Side-chain changes in a nanobody against a sigma-70 region 4 protein

The surface this nanobody covers is mostly one face of a helix, with a hydrophobic middle, charged residues at either end, and an adjoining patch formed by other helices. It belongs to an RNA polymerase sigma factor 70 region 4 type 2 domain-containing protein from Bacillota. All structures and binding outcomes here are computed predictions, not laboratory measurements.

Target sequence: MIKMNEKKLNMFAKQEEYAALRNFIKIVESSGEGGMAASVKRAIDRELTRRQRQMVYMYYLEQMRMQDIADELGLSISSVSRTIKRGRRRLKSCLRYGGKALMDAMED

Starting nanobody, numbered sequentially along the chain: EVQLVESGGGLVQPGRSLTLSCAASGFTVSTSAMGWYRQAPGKQRELVAAIFRSTTVYADSVKGRFTISRDNAKNSIYLQMNSLRPEDTALYYCAALVLSSLTVYWGQGTQVTVSS

The predicted pose of the binder on its target:
Amino acid sequence: MIKMNEKKLNMFAKQEEYAALRNFIKIVESSGEGGMAASVKRAIDRELTRRQRQMVYMYYLEQMRMQDIADELGLSISSVSRTIKRGRRRLKSCLRYGGKALMDAMED
Amino acid sequence: EVQLVESGGGLVQPGRSLTLSCAASGFTVSTSAMGWYRQAPGKQRELVAAIFRSTTVYADSVKGRFTISRDNAKNSIYLQMNSLRPEDTALYYCAALVLSSLTVYWGQGTQVTVSS
Repeated sequence: MIKMNEKKLNMFAKQEEYAALRNFIKIVESSGEGGMAASVKRAIDRELTRRQRQMVYMYYLEQMRMQDIADELGLSISSVSRTIKRGRRRLKSCLRYGGKALMDAMED
Repeated sequence: EVQLVESGGGLVQPGRSLTLSCAASGFTVSTSAMGWYRQAPGKQRELVAAIFRSTTVYADSVKGRFTISRDNAKNSIYLQMNSLRPEDTALYYCAALVLSSLTVYWGQGTQVTVSS
């Protein structure tokens, strides 16, 4: 049990890396040059809560520091950090599960 | 600002070797999925190799001849190309999915020409 669990955990970590690479390849190849960013933005808009989407845009696209986001929205830095973390996790899950959901998000 | 700058392309004879470099700025290569693509005239851009953390994948046509690697200290990835063939002739692009900006970035490309 314990030995097999360690081997299975190592296999899962490797499989997770392969899944991330497969998603990277699908994203790059599905939308051509430059279009993948728009498709990722549509996935953000569809899959995140309004608050998660707002902070993810502010942090990742507008390059705001978490401190500045907290000040702008009247929230604590810890609340901003948790909300961004949850939004990022949901997107990573969506990309990992992904083929059909990702392809739907990439369509105009 | 995120940038990817490829270098190392050139004209080489069949059977020879060449190393491509992709220097990244504005994000950390160790936390991003990155890869090399190539496009020959009249063909679609195709995957050559990709890397994330300790895991790599290769196109079947280059397995055993090409090696992708990453140098975190130089914030760069590389493509070692051995046993080059005329069909490897293409414009080679570096690509990255940068999760901090949720954007796929491309370099300008570096030309590799394999000809006698």

In the starting model, the binder's CDR2 covers target K14, E17, Y18, A20 and L21. Binder A33, A50 and L97 surround target F24, while framework residues Y37, L47 and W106 lie along target I25, V28 and E29. In CDR3, V104 also meets target V28, and L102 reaches target Y60 and L91. Every change below is in the binder, and each variant is built on and compared with the baseline, meaning the best design so far.

The first variant is G35M, at a CDR1 glycine that only grazes target F24. It scores below the baseline and has no reliable bound arrangement. A likely reason is that the space beside the target helix is too tight for methionine.

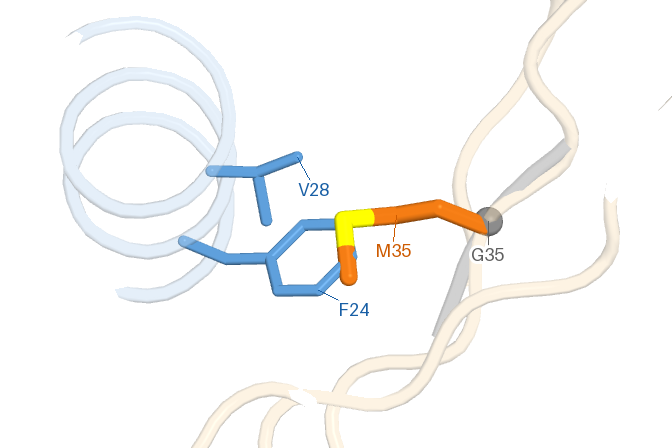
G35M placed on the baseline's pose near target F24 and V28, with the old residue in gray, the new one in orange and target residues in blue. Each close-up shows one of several predicted models, with close polar atoms joined by dashes; only those that persist from model to model count as bonds in the text.

Next come A50F, S54E, T55D and T103Y. A50 rests against target F24, S54 and T55 hydrogen-bond to target E17, and T103 has no stable contact. T55 also bonds to target K14 and lies against target Y18 and L21. The set is predicted to weaken binding, and its placement is uncertain. Two new carboxylates beside target E17 could be repelled, though crowding by F50 is also plausible.

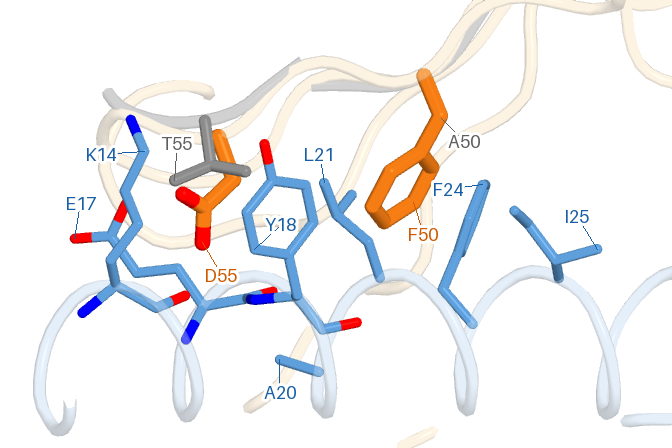
T55D and A50F placed on the baseline's pose, with target K14, E17, L21 and F24.

G35S, T55S, V57L and V104I each alter a side chain modestly. G35 sits near target F24, T55 bonds to target K14 and E17, V57 leans on target Y18 and L21, and V104 meets target V28. The result is a predicted loss, with no dependable pose. The fit may be sensitive to small differences in shape, but no single change can be blamed.

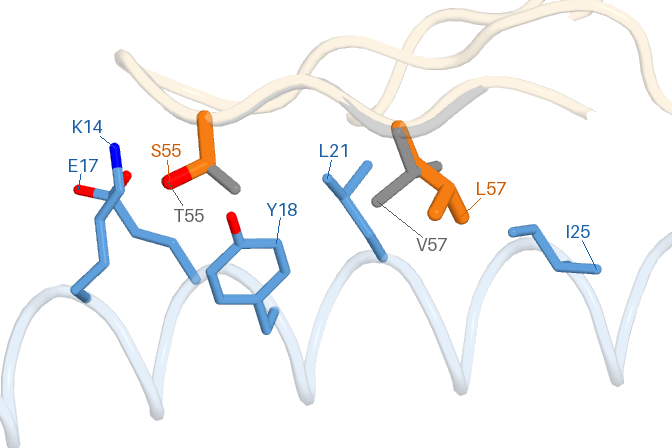
T55S and V57L overlaid on the baseline's pose beside target E17, Y18 and L21.

A50V and L97D replace two residues that both touch target F24. This variant is predicted to diminish binding, and the model cannot place it reliably. Burying aspartate against a phenyl ring would cost the charge its water without supplying a partner, although the larger valine may contribute too.

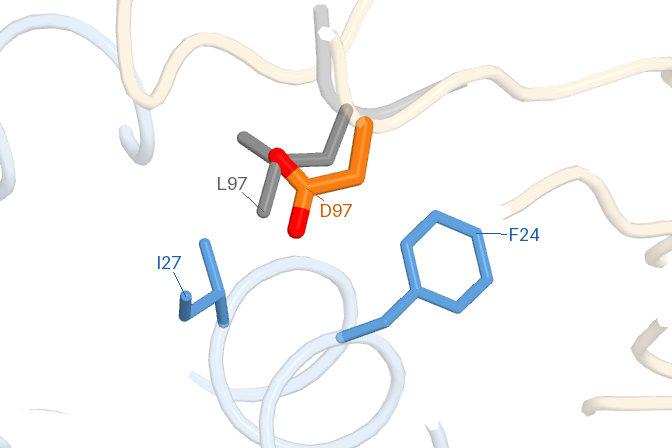
L97D set on the baseline's pose next to target F24 and I27.

Another variant combines A33L, M34L, T55S and S101R. A33 contacts target F24 and M34 brushes it, T55 bonds to target K14 and E17, and S101 skims target Y60. It scores below the baseline, with no clear docking. Serine keeps threonine's hydroxyl but lacks its methyl, so lost packing is one candidate cause, and extra bulk at binder position 33 is another.

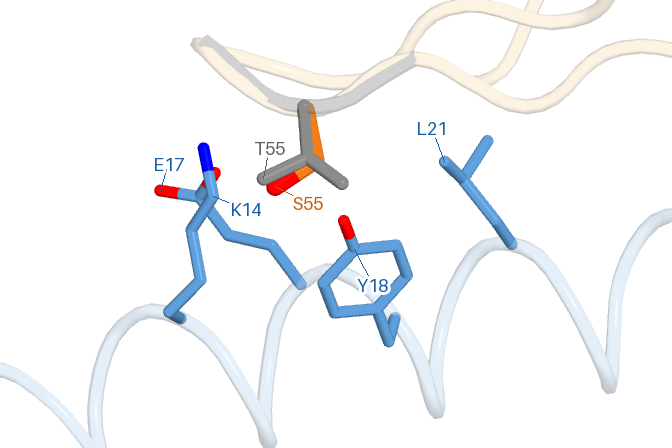
T55S on the baseline's pose among target K14, E17, Y18 and L21.

In R53Y, V57F, A95M and L99M, the original R53 lies against target E17 and V57 against target Y18 and L21. A95 hardly reaches target F24, and L99 has no consistent partner. Together the changes are predicted to weaken binding. The pose is unresolved, but removing a positive charge near target E17 and enlarging V57 could both be costly.

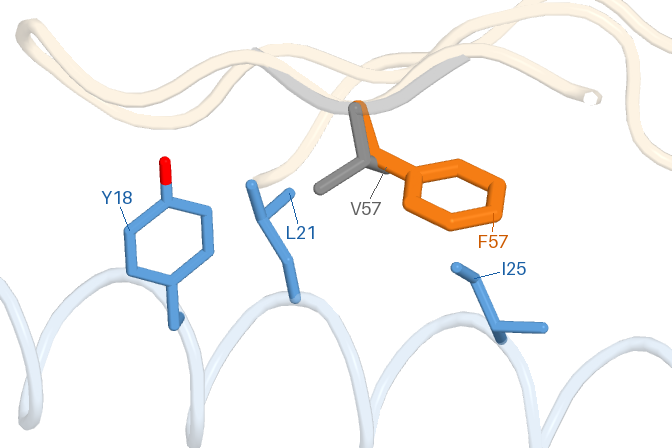
V57F superimposed on the baseline's pose, facing target Y18, L21 and I25.

S100T adds a methyl to a CDR3 serine in light contact with target Y60. Predicted binding is essentially unchanged, and the change is not kept. Threonine makes the same glancing contact, which suggests that the methyl finds little to do.

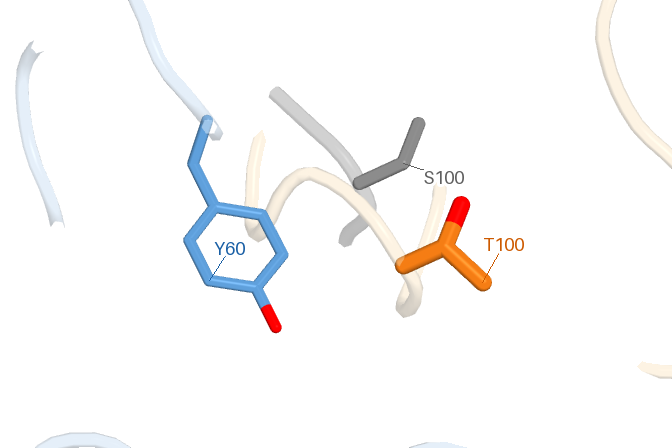
S100T beside target Y60.

T55E alone replaces the threonine that bonds to target K14 and E17 and nestles against target Y18 and L21. It brings a predicted loss and leaves no trustworthy pose. Glutamate is probably too long and brings like charge toward target E17. The aspartate and serine variants also fit a preference for threonine's compact pairing of hydroxyl and methyl, though they carry other changes.

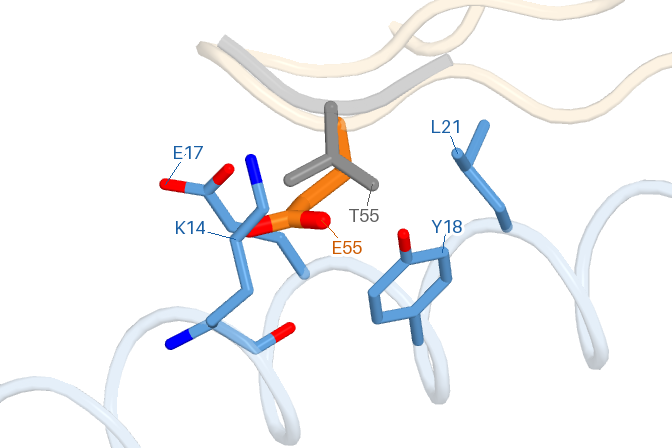
T55E placed on the baseline's pose, with target K14, E17, Y18 and L21.

L97F and S101L alter CDR3, where L97 touches target F24 and S101 lies at the edge of target Y60. The pair is predicted to strengthen binding and becomes the baseline. Binder F97 keeps target F24 and adds target I27, V40, L95 and Y97, while L101 remains peripheral. Elsewhere, binder F52 gains target Y97, L99 gains target K92, and V104 gains target I27. The contacts suggest that the ring fills a hydrophobic recess between helices, but neither change is tested alone.

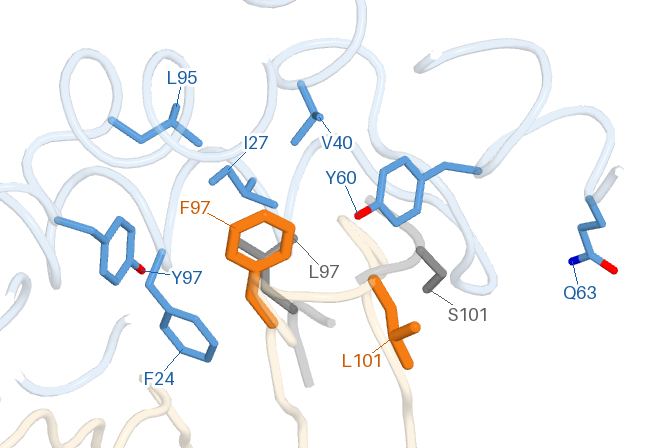
L97F and S101L with target F24, I27, V40, Y60, L95 and Y97.

R53W and V104N are made on this new baseline. R53 lies along target E17. V104 sits among target I27, V28, S31 and G34, and its backbone hydrogen-bonds to that of target G35. The variant scores far below the baseline and cannot be docked with confidence. A polar amide probably suits valine's largely nonpolar site poorly, and tryptophan removes a charge complementary to target E17.

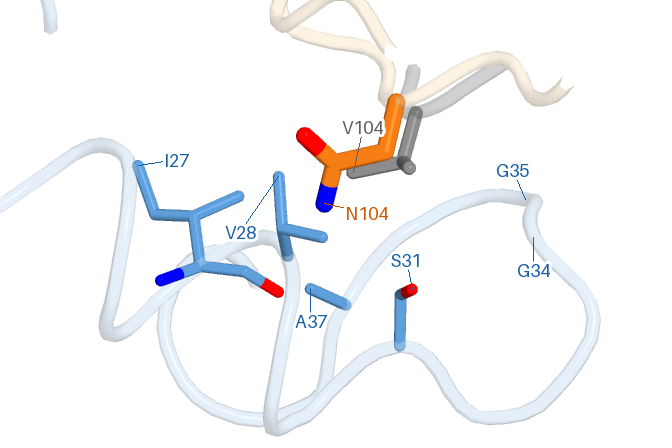
V104N overlaid on the baseline's pose near target I27, V28, S31 and G35.

I51Y and V104T change an isoleucine that scarcely meets target L21 and the same valine against target I27 and V28. The predicted loss is large, with no settled pose. Threonine has nearly valine's shape, so burying its hydroxyl may be the problem, but tyrosine could equally distort the base of CDR2.

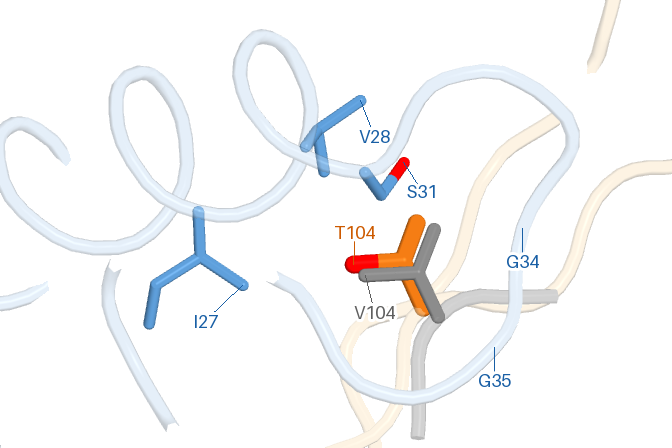
V104T on the baseline's pose, with target I27, V28, S31, G34 and G35.

I51M changes only that isoleucine, on the fringe of target L21. It is predicted to diminish binding. Methionine touches target L21 just as lightly, and binder L99 even gains target L95, so the contacts do not explain the result. Isoleucine may support CDR2 from within better than methionine or tyrosine does.

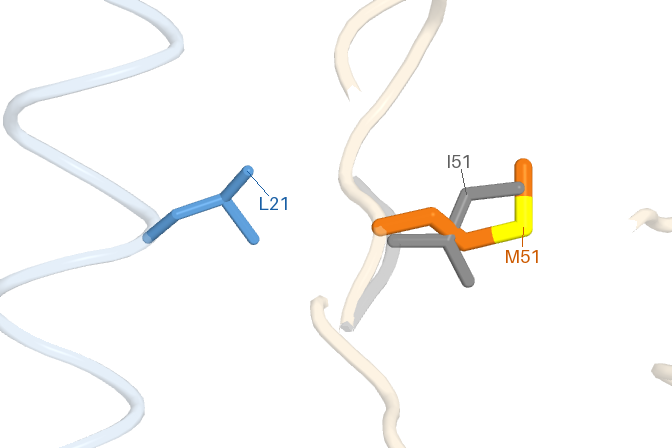
I51M near target L21.

F52D, A95F, L101M and T103Q come as a group. F52 covers target E17, A20, L21 and Y97, and T103 rests on target G35. A95 is marginal to target F24 and V28, as L101 is to target Y60. The group is predicted to weaken binding greatly, and no reliable complex emerges. Trading an aromatic ring for a carboxylate beside target E17 is a likely contributor.

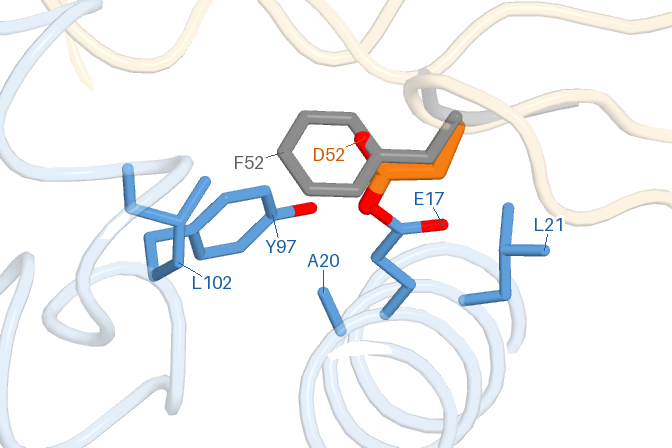
F52D set on the baseline's pose among target E17, A20, L21 and Y97.

With T31V, M34F, R53K and V104E, the original T31 has no lasting contact, M34 grazes target F24, R53 meets target E17, and V104 is tucked against target I27 and V28. This variant scores far below the baseline, and its pose is uncertain. A buried charge at binder position 104 would fit the losses with asparagine and threonine there, although none of the three is isolated.

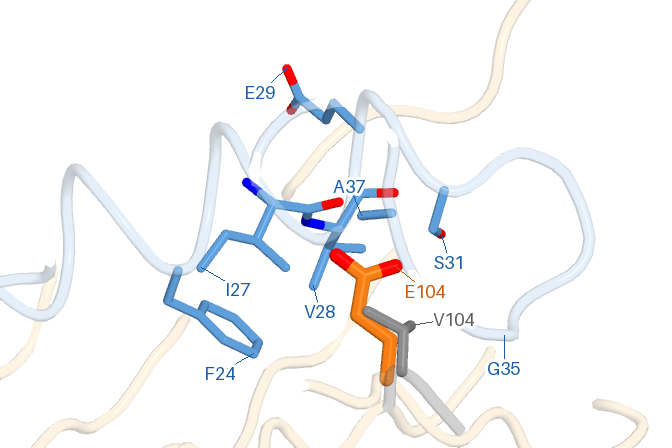
V104E superimposed on the baseline's pose near target I27, V28, E29 and S31.

A33L and L99H replace an alanine against target F24 and Y97 and a leucine against target K92 and Y97. A large predicted loss follows, again without a credible pose. Both variants containing A33L fare poorly, hinting that leucine crowds the target's aromatic rings. Histidine may also be a poorer partner for the hydrocarbon stem of target K92.

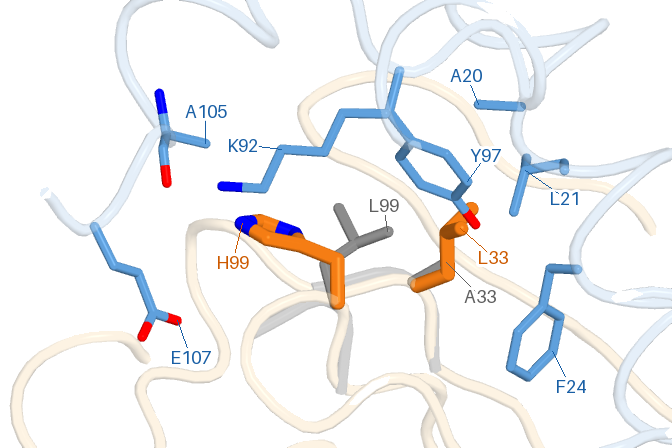
A33L and L99H placed on the baseline's pose, with target F24, K92 and Y97.

The next variant carries F52Y, A96I, L99F and S100N. Beforehand, F52 covers target E17, A20, L21 and Y97, A96 brushes target F24, L99 meets target K92 and Y97, and S100 has a backbone hydrogen bond with target Y60. The combination is predicted to boost binding and becomes the baseline. F99 now lies along target R88, L91, K92 and L95, while Y52 keeps the old ring's partners except target Y97. I96 stays marginal, and N100 loses the hydrogen bond, only skimming target Y60 and R88. In the framework, R45 gains a hydrogen bond to the backbone of target G32, and W106 gains one to target S31. Broader packing by F99 is a plausible reason, but the four changes share the result.

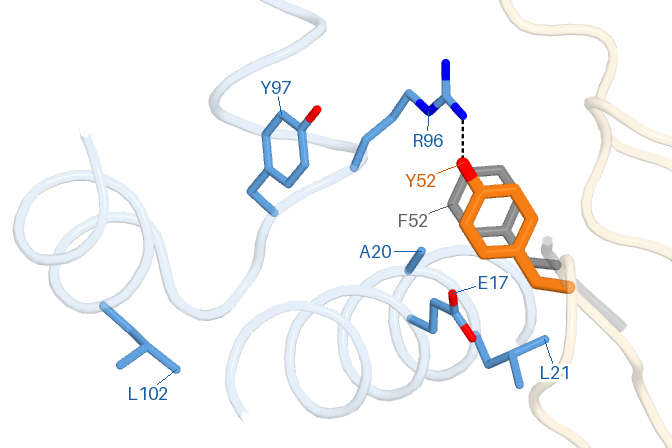
F52Y with target E17, A20, L21 and Y97.

I96A returns alanine to a position where isoleucine hardly touches target F24. It scores above the baseline and is kept. Alanine is no more engaged, but binder A33, Y52 and F97 all regain target Y97, while the new hydrogen bonds from R45 and W106 are lost. The smaller residue probably acts indirectly, letting the loops settle around target Y97. It also implies that the preceding predicted gain comes despite A96I.

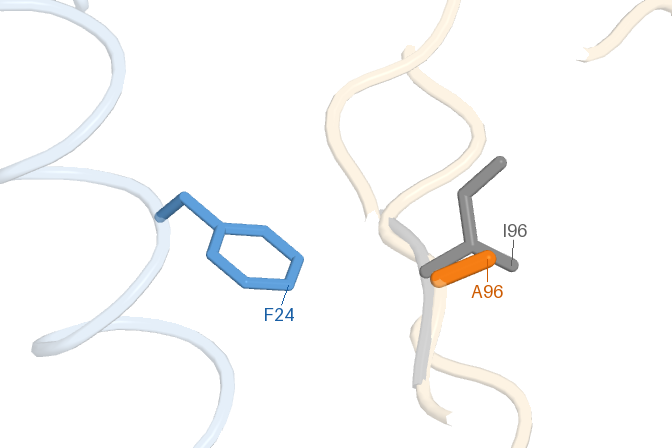
I96A near target F24.

That variant is the best overall. It carries F52Y, L97F, L99F, S100N and S101L and scores far above the starting design, although its predicted interface is only moderately confident.

Final sequence: EVQLVESGGGLVQPGRSLTLSCAASGFTVSTSAMGWYRQAPGKQRELVAAIYRSTTVYADSVKGRFTISRDNAKNSIYLQMNSLRPEDTALYYCAAFVFNLLTVYWGQGTQVTVSS

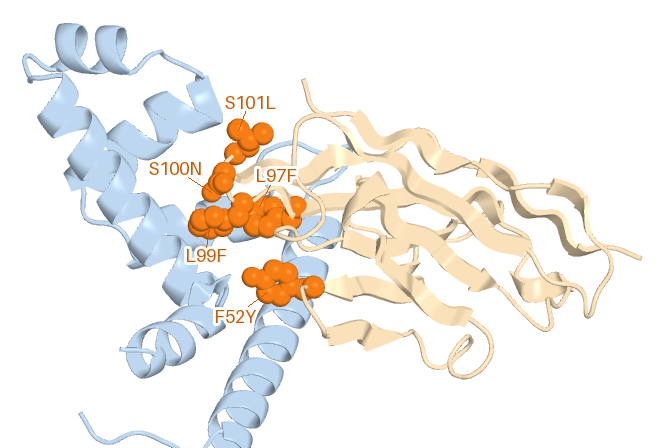
The whole final complex, with the target in pale blue, the binder in pale orange and side chains that differ from the start as orange spheres.

For this target, the predictions favor aromatic side chains at binder positions 52, 97 and 99. Y52 covers target A20 and L21, F97 fits among target F24, I27, V40, L95 and Y97, and F99 lies along target R88, L91 and K92. Around these they favor small residues, namely binder A33, G35, A50 and A96, with the most direct evidence at 35 and 96.

At the charged end of the helix, the preferred designs keep binder R53, S54 and T55 for a salt bridge and hydrogen bonds to target E17, with I51 behind them and V57 on target Y18 and L21. Toward the other end they keep V104 against target I27 and V28. Binder Y37, L47, L102 and W106 also carry contacts but are never varied. The predictions argue against acidic residues near target E17, polar or charged residues at binder positions 97 and 104, and added bulk at the small positions around target F24.